# Reshaping a nanobody's loops against a bacterial plasmid stabilization protein

The target was a bacterial plasmid stabilization protein: MNYWLHPGAQEDLREAAEFYREQGGTTLSRSLLAEFEHSVSLLLQYPGLGAIWRYGKRRLVMRRFRHALIYVVMGDQIRILAVAHHSRRPGYWRGRR

The starting binder was this nanobody, numbered sequentially along its chain: QVQLQESGGGLEQPGGSLRLSCATSGVILNVHGEGWYRQAPGKQRELVATFKFTFFPKYADFVEGRFTISRDNAKNTVYLQMNGLRPEDTAVYYCHAKLNPGGSYRQGDYWGQGTQVTVSS

Computed backbone of the complex, before any changes:
Amino acid sequence: MNYWLHPGAQEDLREAAEFYREQGGTTLSRSLLAEFEHSVSLLLQYPGLGAIWRYGKRRLVMRRFRHALIYVVMGDQIRILAVAHHSRRPGYWRGRR
Amino acid sequence: QVQLQESGGGLEQPGGSLRLSCATSGVILNVHGEGWYRQAPGKQRELVATFKFTFFPKYADFVEGRFTISRDNAKNTVYLQMNGLRPEDTAVYYCHAKLNPGGSYRQGDYWGQGTQVTVSS
């Protein structure tokens, strides 16, 4: 099983990393990346780990950050559609496939 | 089809500078990783510098702060600014990208043809 990161989710991740760099420097932004990669590794082992969520998606909350992975399971692939901060407009990622 | 084209190599004196460019052409859905590798005669290809997810830079230890990776997102071009060049930096430098071409959810690895960097002793 592999994963695909939607361009919008990659931009979400970049924005999060920049925010945390401003808050706590390179150390904090690299912790975000590590948590993201750990969360993805869990989804690759347990595709159903995230809660069933809106618009036919699943949601896995990142433990140490105020972000969730919005994803779908498509055959042998996890498609990560968003790295959503909890204060973002609900469903801003709705059109992502 | 996706293609990578390096430029900017050449001959330089120790302590000098060069800037390498890698332009990526073709229809691209997403870029997961990109950067620079080098290979000297008789040695294995080694990482010099990379971006993960176009943002998270990583440098090999031998760079010692002398090289800087950057990118122009509008042009899909990655740069390697090399300062303080040493004779041991002599190698063919290769651009690498891990990306999804247009119409594909599968990542591919793409390499440029290489550009020679020579630092005289």

All structures and outcomes here came from computation, and none was measured in an assay.

## Around the target's W4 and its helices

The first variant was L29Y+Y105I. The binder's L29, in CDR1, rested on the target's W4. Y105, in CDR3, lay against target W4 and R79 and made a backbone hydrogen bond to Q77. The pair left the binder weaker in the prediction, and the model could not place it reliably. Either a bulkier residue at 29 or a missing ring at 105 could have been responsible. The starting design remained the template, the best design so far and the basis for the next variant.

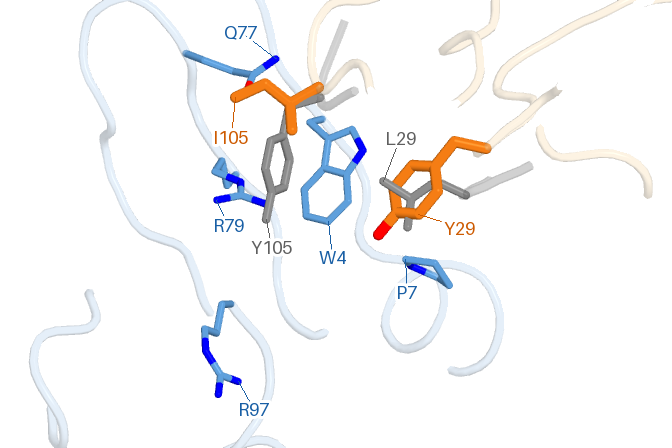
L29Y+Y105I near target W4, Q77 and R79, with old side chains in gray, new ones in orange and target residues in blue. In every panel, a dashed line is a polar contact in that particular model; the text follows the consensus of the predictions, so the two can differ.

F53V changed a CDR2 residue that sat among the target's L5, Q10, L13, L33 and F36, with its backbone hydrogen-bonded to Q10. With F53V in place, the modelled binder appeared to underperform the template. No dependable pose emerged. Valine is hydrophobic but short, and probably could not fill the space that the ring had occupied.

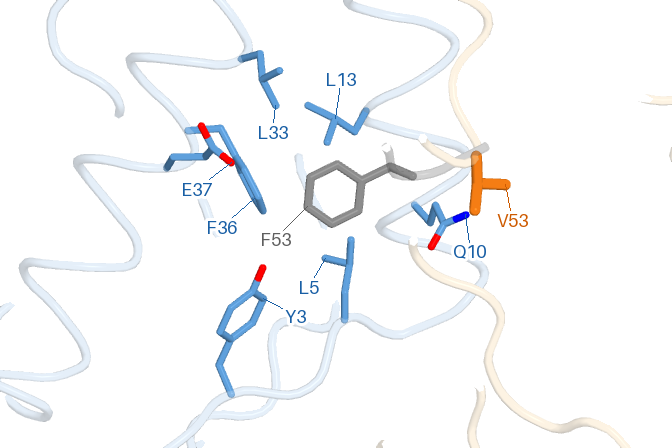
F53V, laid onto the template's pose, among target L5, L13, L33 and F36.

F53K put a long, positively charged side chain at the same site. According to the prediction, it made the binder worse at holding the target, and its position became uncertain. Burying a charge among leucines and a phenylalanine is usually costly, and the target's nearby E37 apparently offered too little compensation.

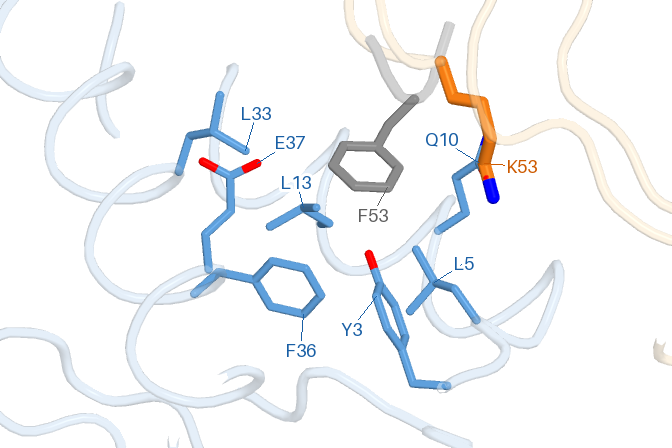
F53K, laid onto the template's pose, with target L13, L33, F36 and E37.

F53L offered that hydrophobic patch a closer substitute for the ring. Against the template, this variant lost on predicted affinity and had no convincing pose. Leucine keeps the greasy character and much of the bulk, so the site seemed to need the reach or flat shape of an aromatic ring as well.

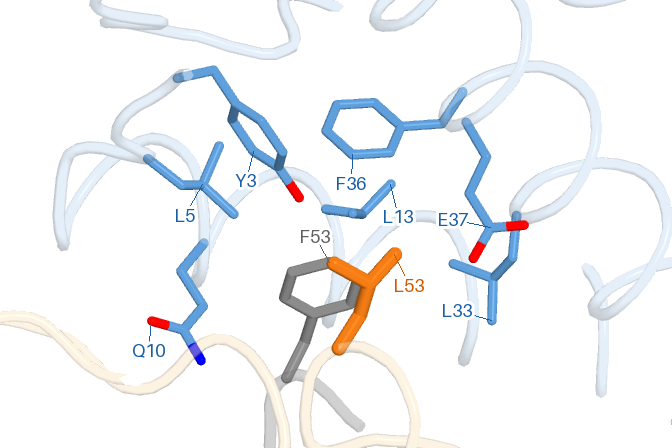
F53L beside target L5, L13, L33 and F36.

V31H altered a CDR1 residue whose backbone hydrogen-bonded to the target's Q10. The change left a binder that was expected to be weaker, with no settled place on the target. A backbone bond does not require valine, so the contacts gave no direct explanation. The larger, more polar histidine may have disturbed the loop.

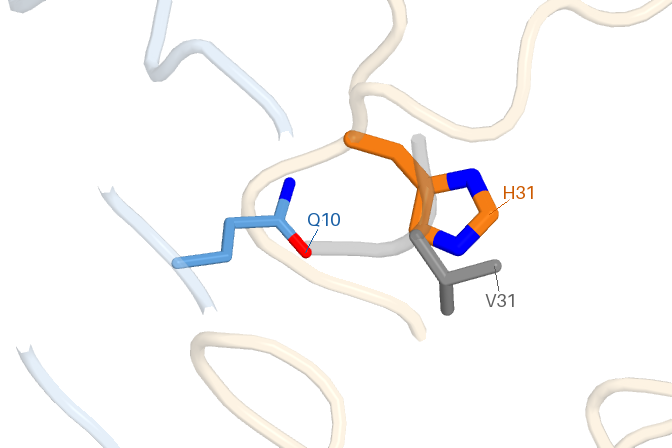
V31H next to target Q10.

F56S removed a CDR2 ring that leaned on the target's L33. With serine in place, the binder appeared to fall short of the template in the prediction, and the docking was unreliable. A small polar side chain would probably leave that leucine poorly covered.

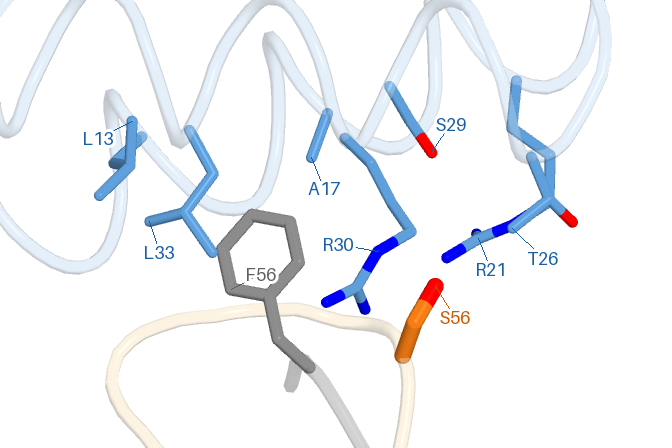
F56S, laid onto the template's pose, near target A17, S29 and L33.

N100T swapped one small polar residue for another in CDR3, where N100 touched the target's W4. According to the prediction, the binder was no better or worse at holding the target. T100 still touched W4, although the binder's V31 lost its backbone bond to target Q10. The contact with W4 seemed not to depend on asparagine's amide. The template kept N100.

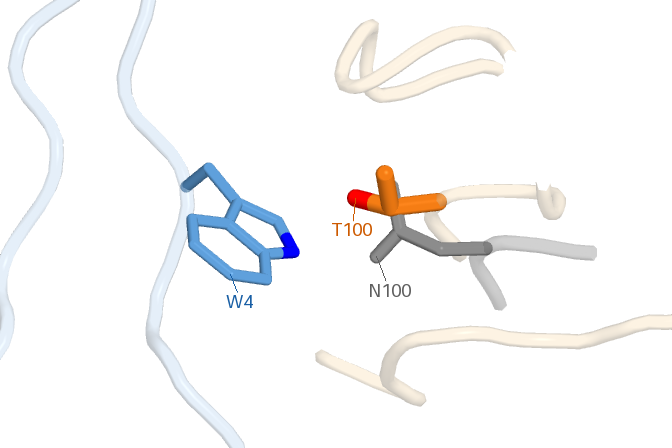
N100T against target W4.

## CDR2 and its neighbors

F53N replaced the ring nestled among target L5, L13, L33 and F36 with a small amide. Against the template, the variant lost on computed affinity, and the model found no trustworthy arrangement. Asparagine likely supplied too little surface and too much polarity for these neighbors.

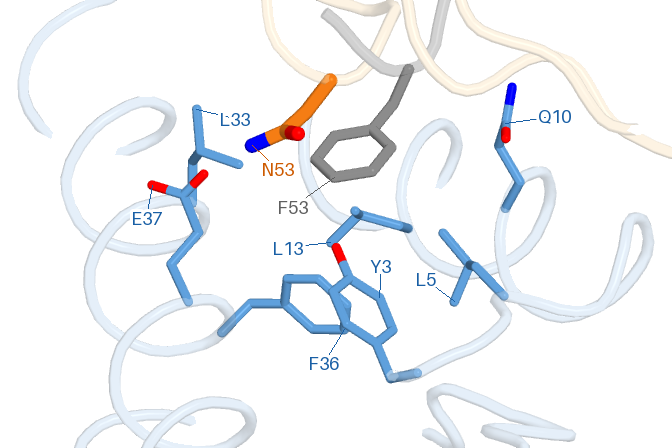
F53N, laid onto the template's pose, among target L5, L13, L33 and F36.

N30D+F56V changed two loops at once. The binder's N30 hydrogen-bonded to the backbone of target L5, while F56 covered target L33. Together the changes left the binder predicted to be weaker, without a well-defined pose. Aspartate cannot donate a hydrogen bond as asparagine does, and valine covers less than phenylalanine, but this variant could not separate the two effects.

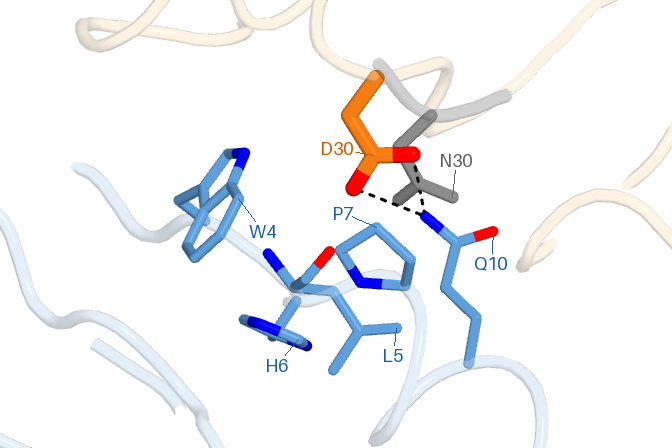
N30D near target L5, P7 and Q10.

F53H+F55R replaced both the binder's ring in the hydrophobic patch and F55, which lay on the target's R14 and A17. With both in place, the binder appeared to trail the template in modelled binding, and its placement was doubtful. Histidine is smaller and more polar than phenylalanine, and arginine would bring a positive charge close to target R14. Either might have hurt.

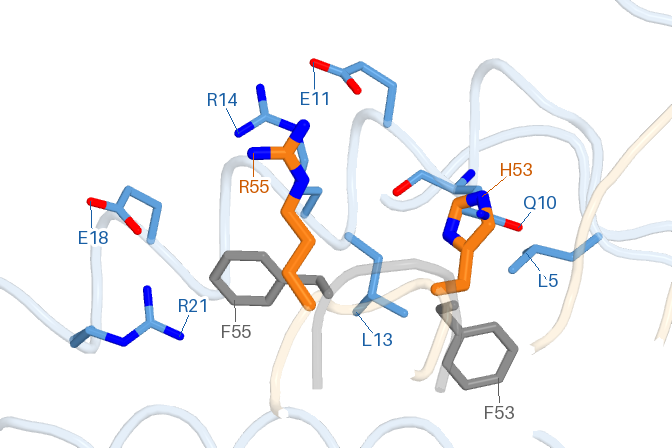
F53H+F55R, laid onto the template's pose, with target L5, L13, R14 and E18.

F53Y+Y105H exchanged rings at two sites: F53 in the target's hydrophobic patch, and Y105 against target W4 and R79. According to the prediction, the pair made the binder better at holding the target, and it became the new template.

Y53 kept the packing of F53 and added a hydrogen bond to target Y3, though its backbone bond to Q10 dropped out. H105 preserved the contacts with W4, R79 and Q77, and the binder's P57 gained a backbone bond to target R30. Tyrosine plausibly suited the site by keeping the full ring while offering a hydroxyl to a polar neighbor. Because the changes came together, neither could be given the credit alone.

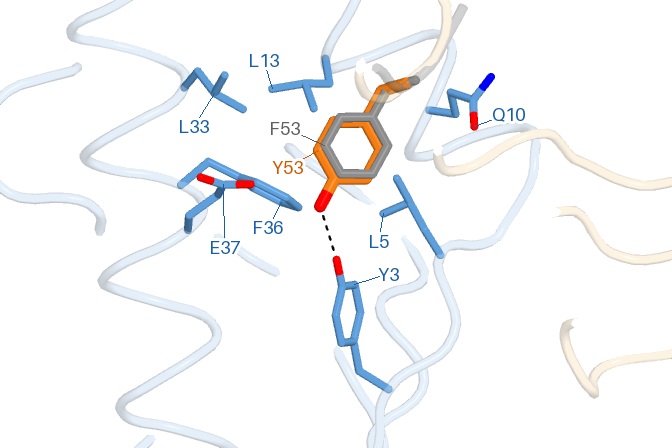
F53Y among target Y3, L5, L13, L33, F36 and E37.

T54V replaced a CDR2 hydroxyl with a methyl group. The binder's T54 had hydrogen-bonded to target Q10 in the starting design, but only grazed it in the current template. Against that template, the variant lost heavily on predicted affinity and could not be docked with confidence. So light a contact hardly explained the size of the loss. The hydroxyl may have helped hold the loop in shape.

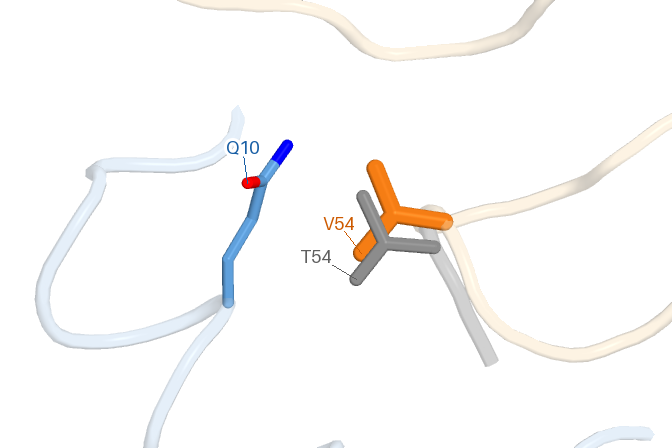
T54V beside target Q10.

F55I changed a binder ring that now stretched across the target's R14, A17 and E18. It left the binder stronger in the prediction and was carried forward. I55 packed against target L13 and R14, and the binder's Y53 recovered its backbone bond to Q10. The compact, branched side chain may have fitted more snugly against the helix, letting the neighboring residues settle.

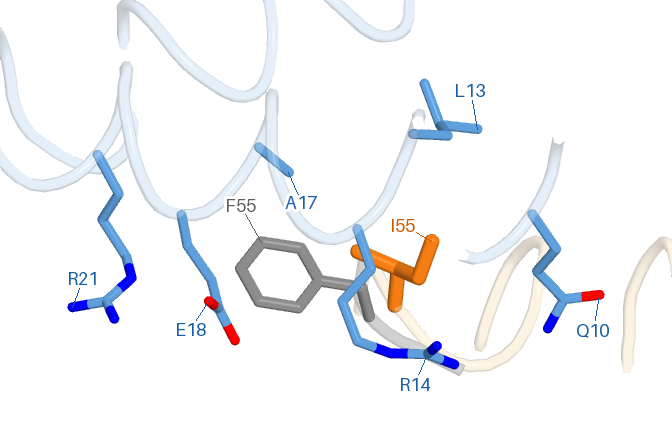
F55I along target L13, R14, A17 and E18.

## CDR3 and the target's strands

Q107Y altered a CDR3 residue that had no consistent contact with the target. With tyrosine in place, the modelled binder appeared to outbind the template by a wide margin, and this variant took over as the template.

Y107 packed on target W4 and hydrogen-bonded to the backbone of L5. Elsewhere, the binder's N30 gave up its own bond to that backbone, and T54 lost a bond to target Q10. Tyrosine probably paid off by doing two jobs, covering the tryptophan with its ring while making a polar contact with the strand.

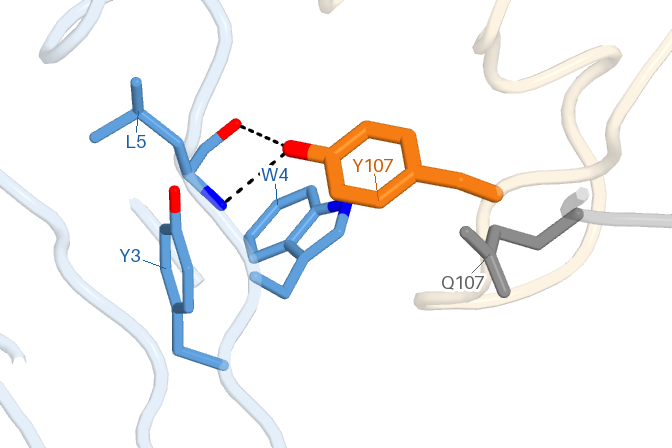
Q107Y with target Y3, W4 and L5, the old binder laid onto the new pose.

H105I removed a binder ring that lay on target W4 and R79. In this template, H105 also bonded through its backbone to target Q77 and reached the backbone of R97. According to the prediction, the change made the binder far worse at holding the target.

I105 still touched W4 and R79, but both hydrogen bonds disappeared. The binder also lost Y53's packing on target Q10 and P57's bond to target R30. Isoleucine has no polar side-chain atoms, and its branching may have shifted the backbone. The result also suggested that Y105I could have contributed to the first variant's loss.

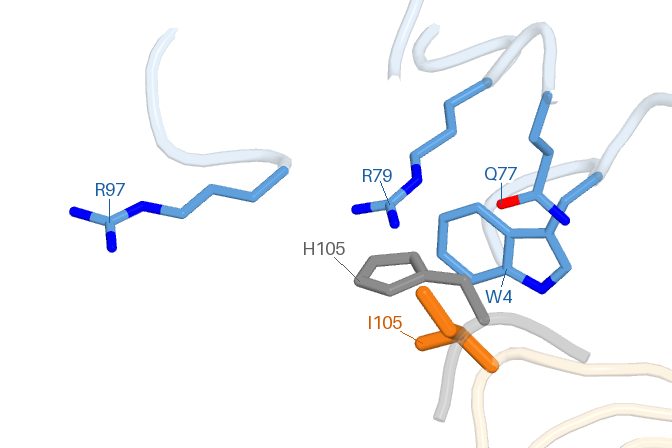
H105I with target W4, Q77, R79 and R97.

## CDR1 beside the target's P7 and Q10

V31T kept the shape of the binder's valine but added a hydroxyl, at a residue whose backbone bonded to target Q10. Against the template, the variant lost badly on computed affinity.

T31 only brushed Q10. The binder's N30 and T54 regained their bonds to target L5 and Q10, but H32 came off target L5, Y53 lost a bond to target E37, and F56 left target S29. Taken with V31H, this hinted that a small nonpolar side chain at 31 helped position the loop.

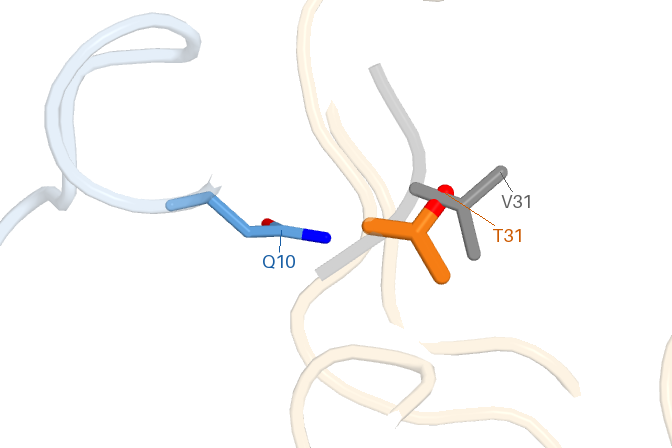
V31T next to target Q10.

N30S shortened a binder residue that by now rested on the target's P7. The change left the binder weaker, as modelled. S30 still touched P7, but the binder's H32 no longer packed on target L5. Asparagine may have mattered as a support for CDR1, beyond its direct contact.

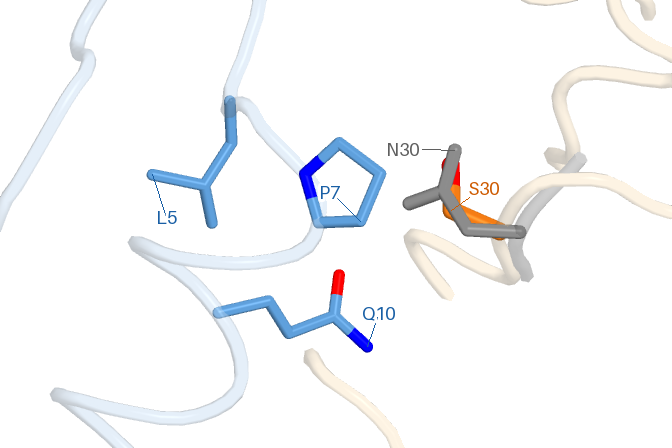
N30S near target L5, P7 and Q10.

N30S+T54N combined that change beside target P7 with an amide at binder position 54, where threonine just skimmed target Q10. With both in place, the binder appeared to underperform the template in the prediction.

S30 made only glancing contact with target Y3, W4 and L5, as did N54 with Q10 and R14. The binder's L29 gained a backbone bond to target W4, and Y107 reached target N2. However, V31 and Y53 lost contacts with target Q10, and H32 left target L5. Since N30S had also lost alone, T54N's own effect was unclear, but it did not rescue the serine.

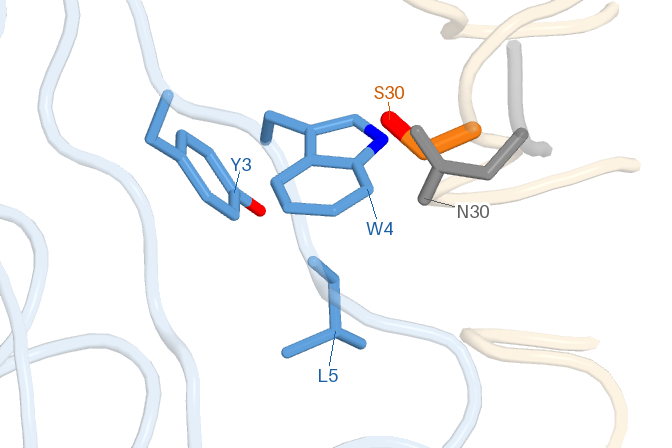
N30S near target Y3, W4 and L5, the old binder laid onto the new pose.

V31T+H105Y changed the binder's valine bonded to target Q10 and restored the original tyrosine where H105 met target W4, Q77, R79 and R97. According to the prediction, the pair made the binder much worse at holding the target.

T31 again scarcely reached Q10, and the binder's H32 again left target L5. Y105 kept the W4, R79 and Q77 contacts but lacked the bond to R97. The binder's N30 bonded to the backbone of target L5, and R106 formed a salt bridge with target D76, without offsetting the damage. V31T alone had caused a large loss, so the tyrosine could not be blamed on this evidence.

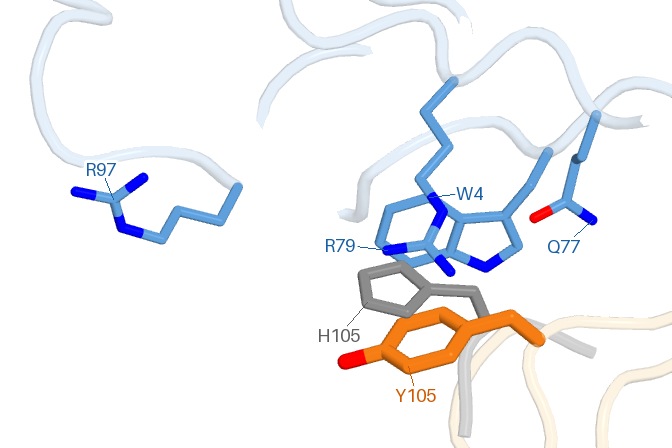
H105Y with target W4, Q77, R79 and R97.

## The whole interface

The best design overall carried F53Y+F55I+Y105H+Q107Y. It was predicted to bind far better than the starting nanobody, although confidence in its modelled interface was only moderate.

Its sequence was: QVQLQESGGGLEQPGGSLRLSCATSGVILNVHGEGWYRQAPGKQRELVATFKYTIFPKYADFVEGRFTISRDNAKNTVYLQMNGLRPEDTAVYYCHAKLNPGGSHRYGDYWGQGTQVTVSS

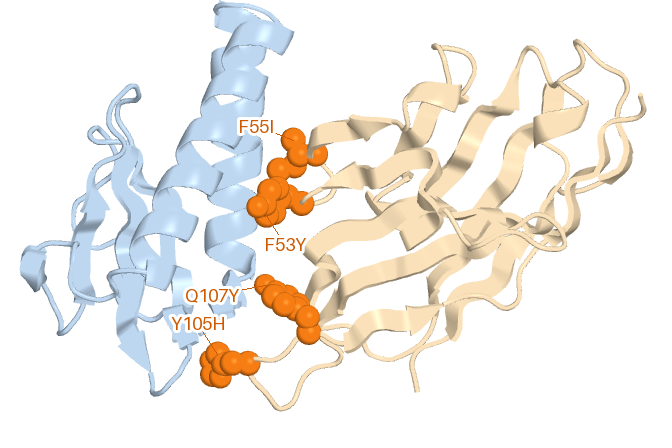
The final complex, with the target in pale blue, the binder in pale orange and the changed side chains as orange spheres.

On the target's helices, the predictions favored a large aromatic ring at binder position 53, filling the patch formed by target L5, L13, L33 and F36. Tyrosine there also reached target Y3 and E37. Around it, they favored isoleucine at 55 against target L13 and R14, and phenylalanine at 56 over target L33. The binder's K52 paired with target E37, but was never varied.

On the strands, they favored tyrosine at binder position 107, meeting target W4 and the backbone of L5, and a ring capable of hydrogen bonding at 105, against target W4 and R79. Histidine served in the best design, though its advantage over tyrosine was never isolated.

The predictions argued against aliphatic, small polar or charged residues at binder position 53, isoleucine at 105 and serine at 56. They also favored leaving the binder's N30, V31 and T54 alone: these residues had modest contacts, yet even conservative changes to them weakened the modelled binding.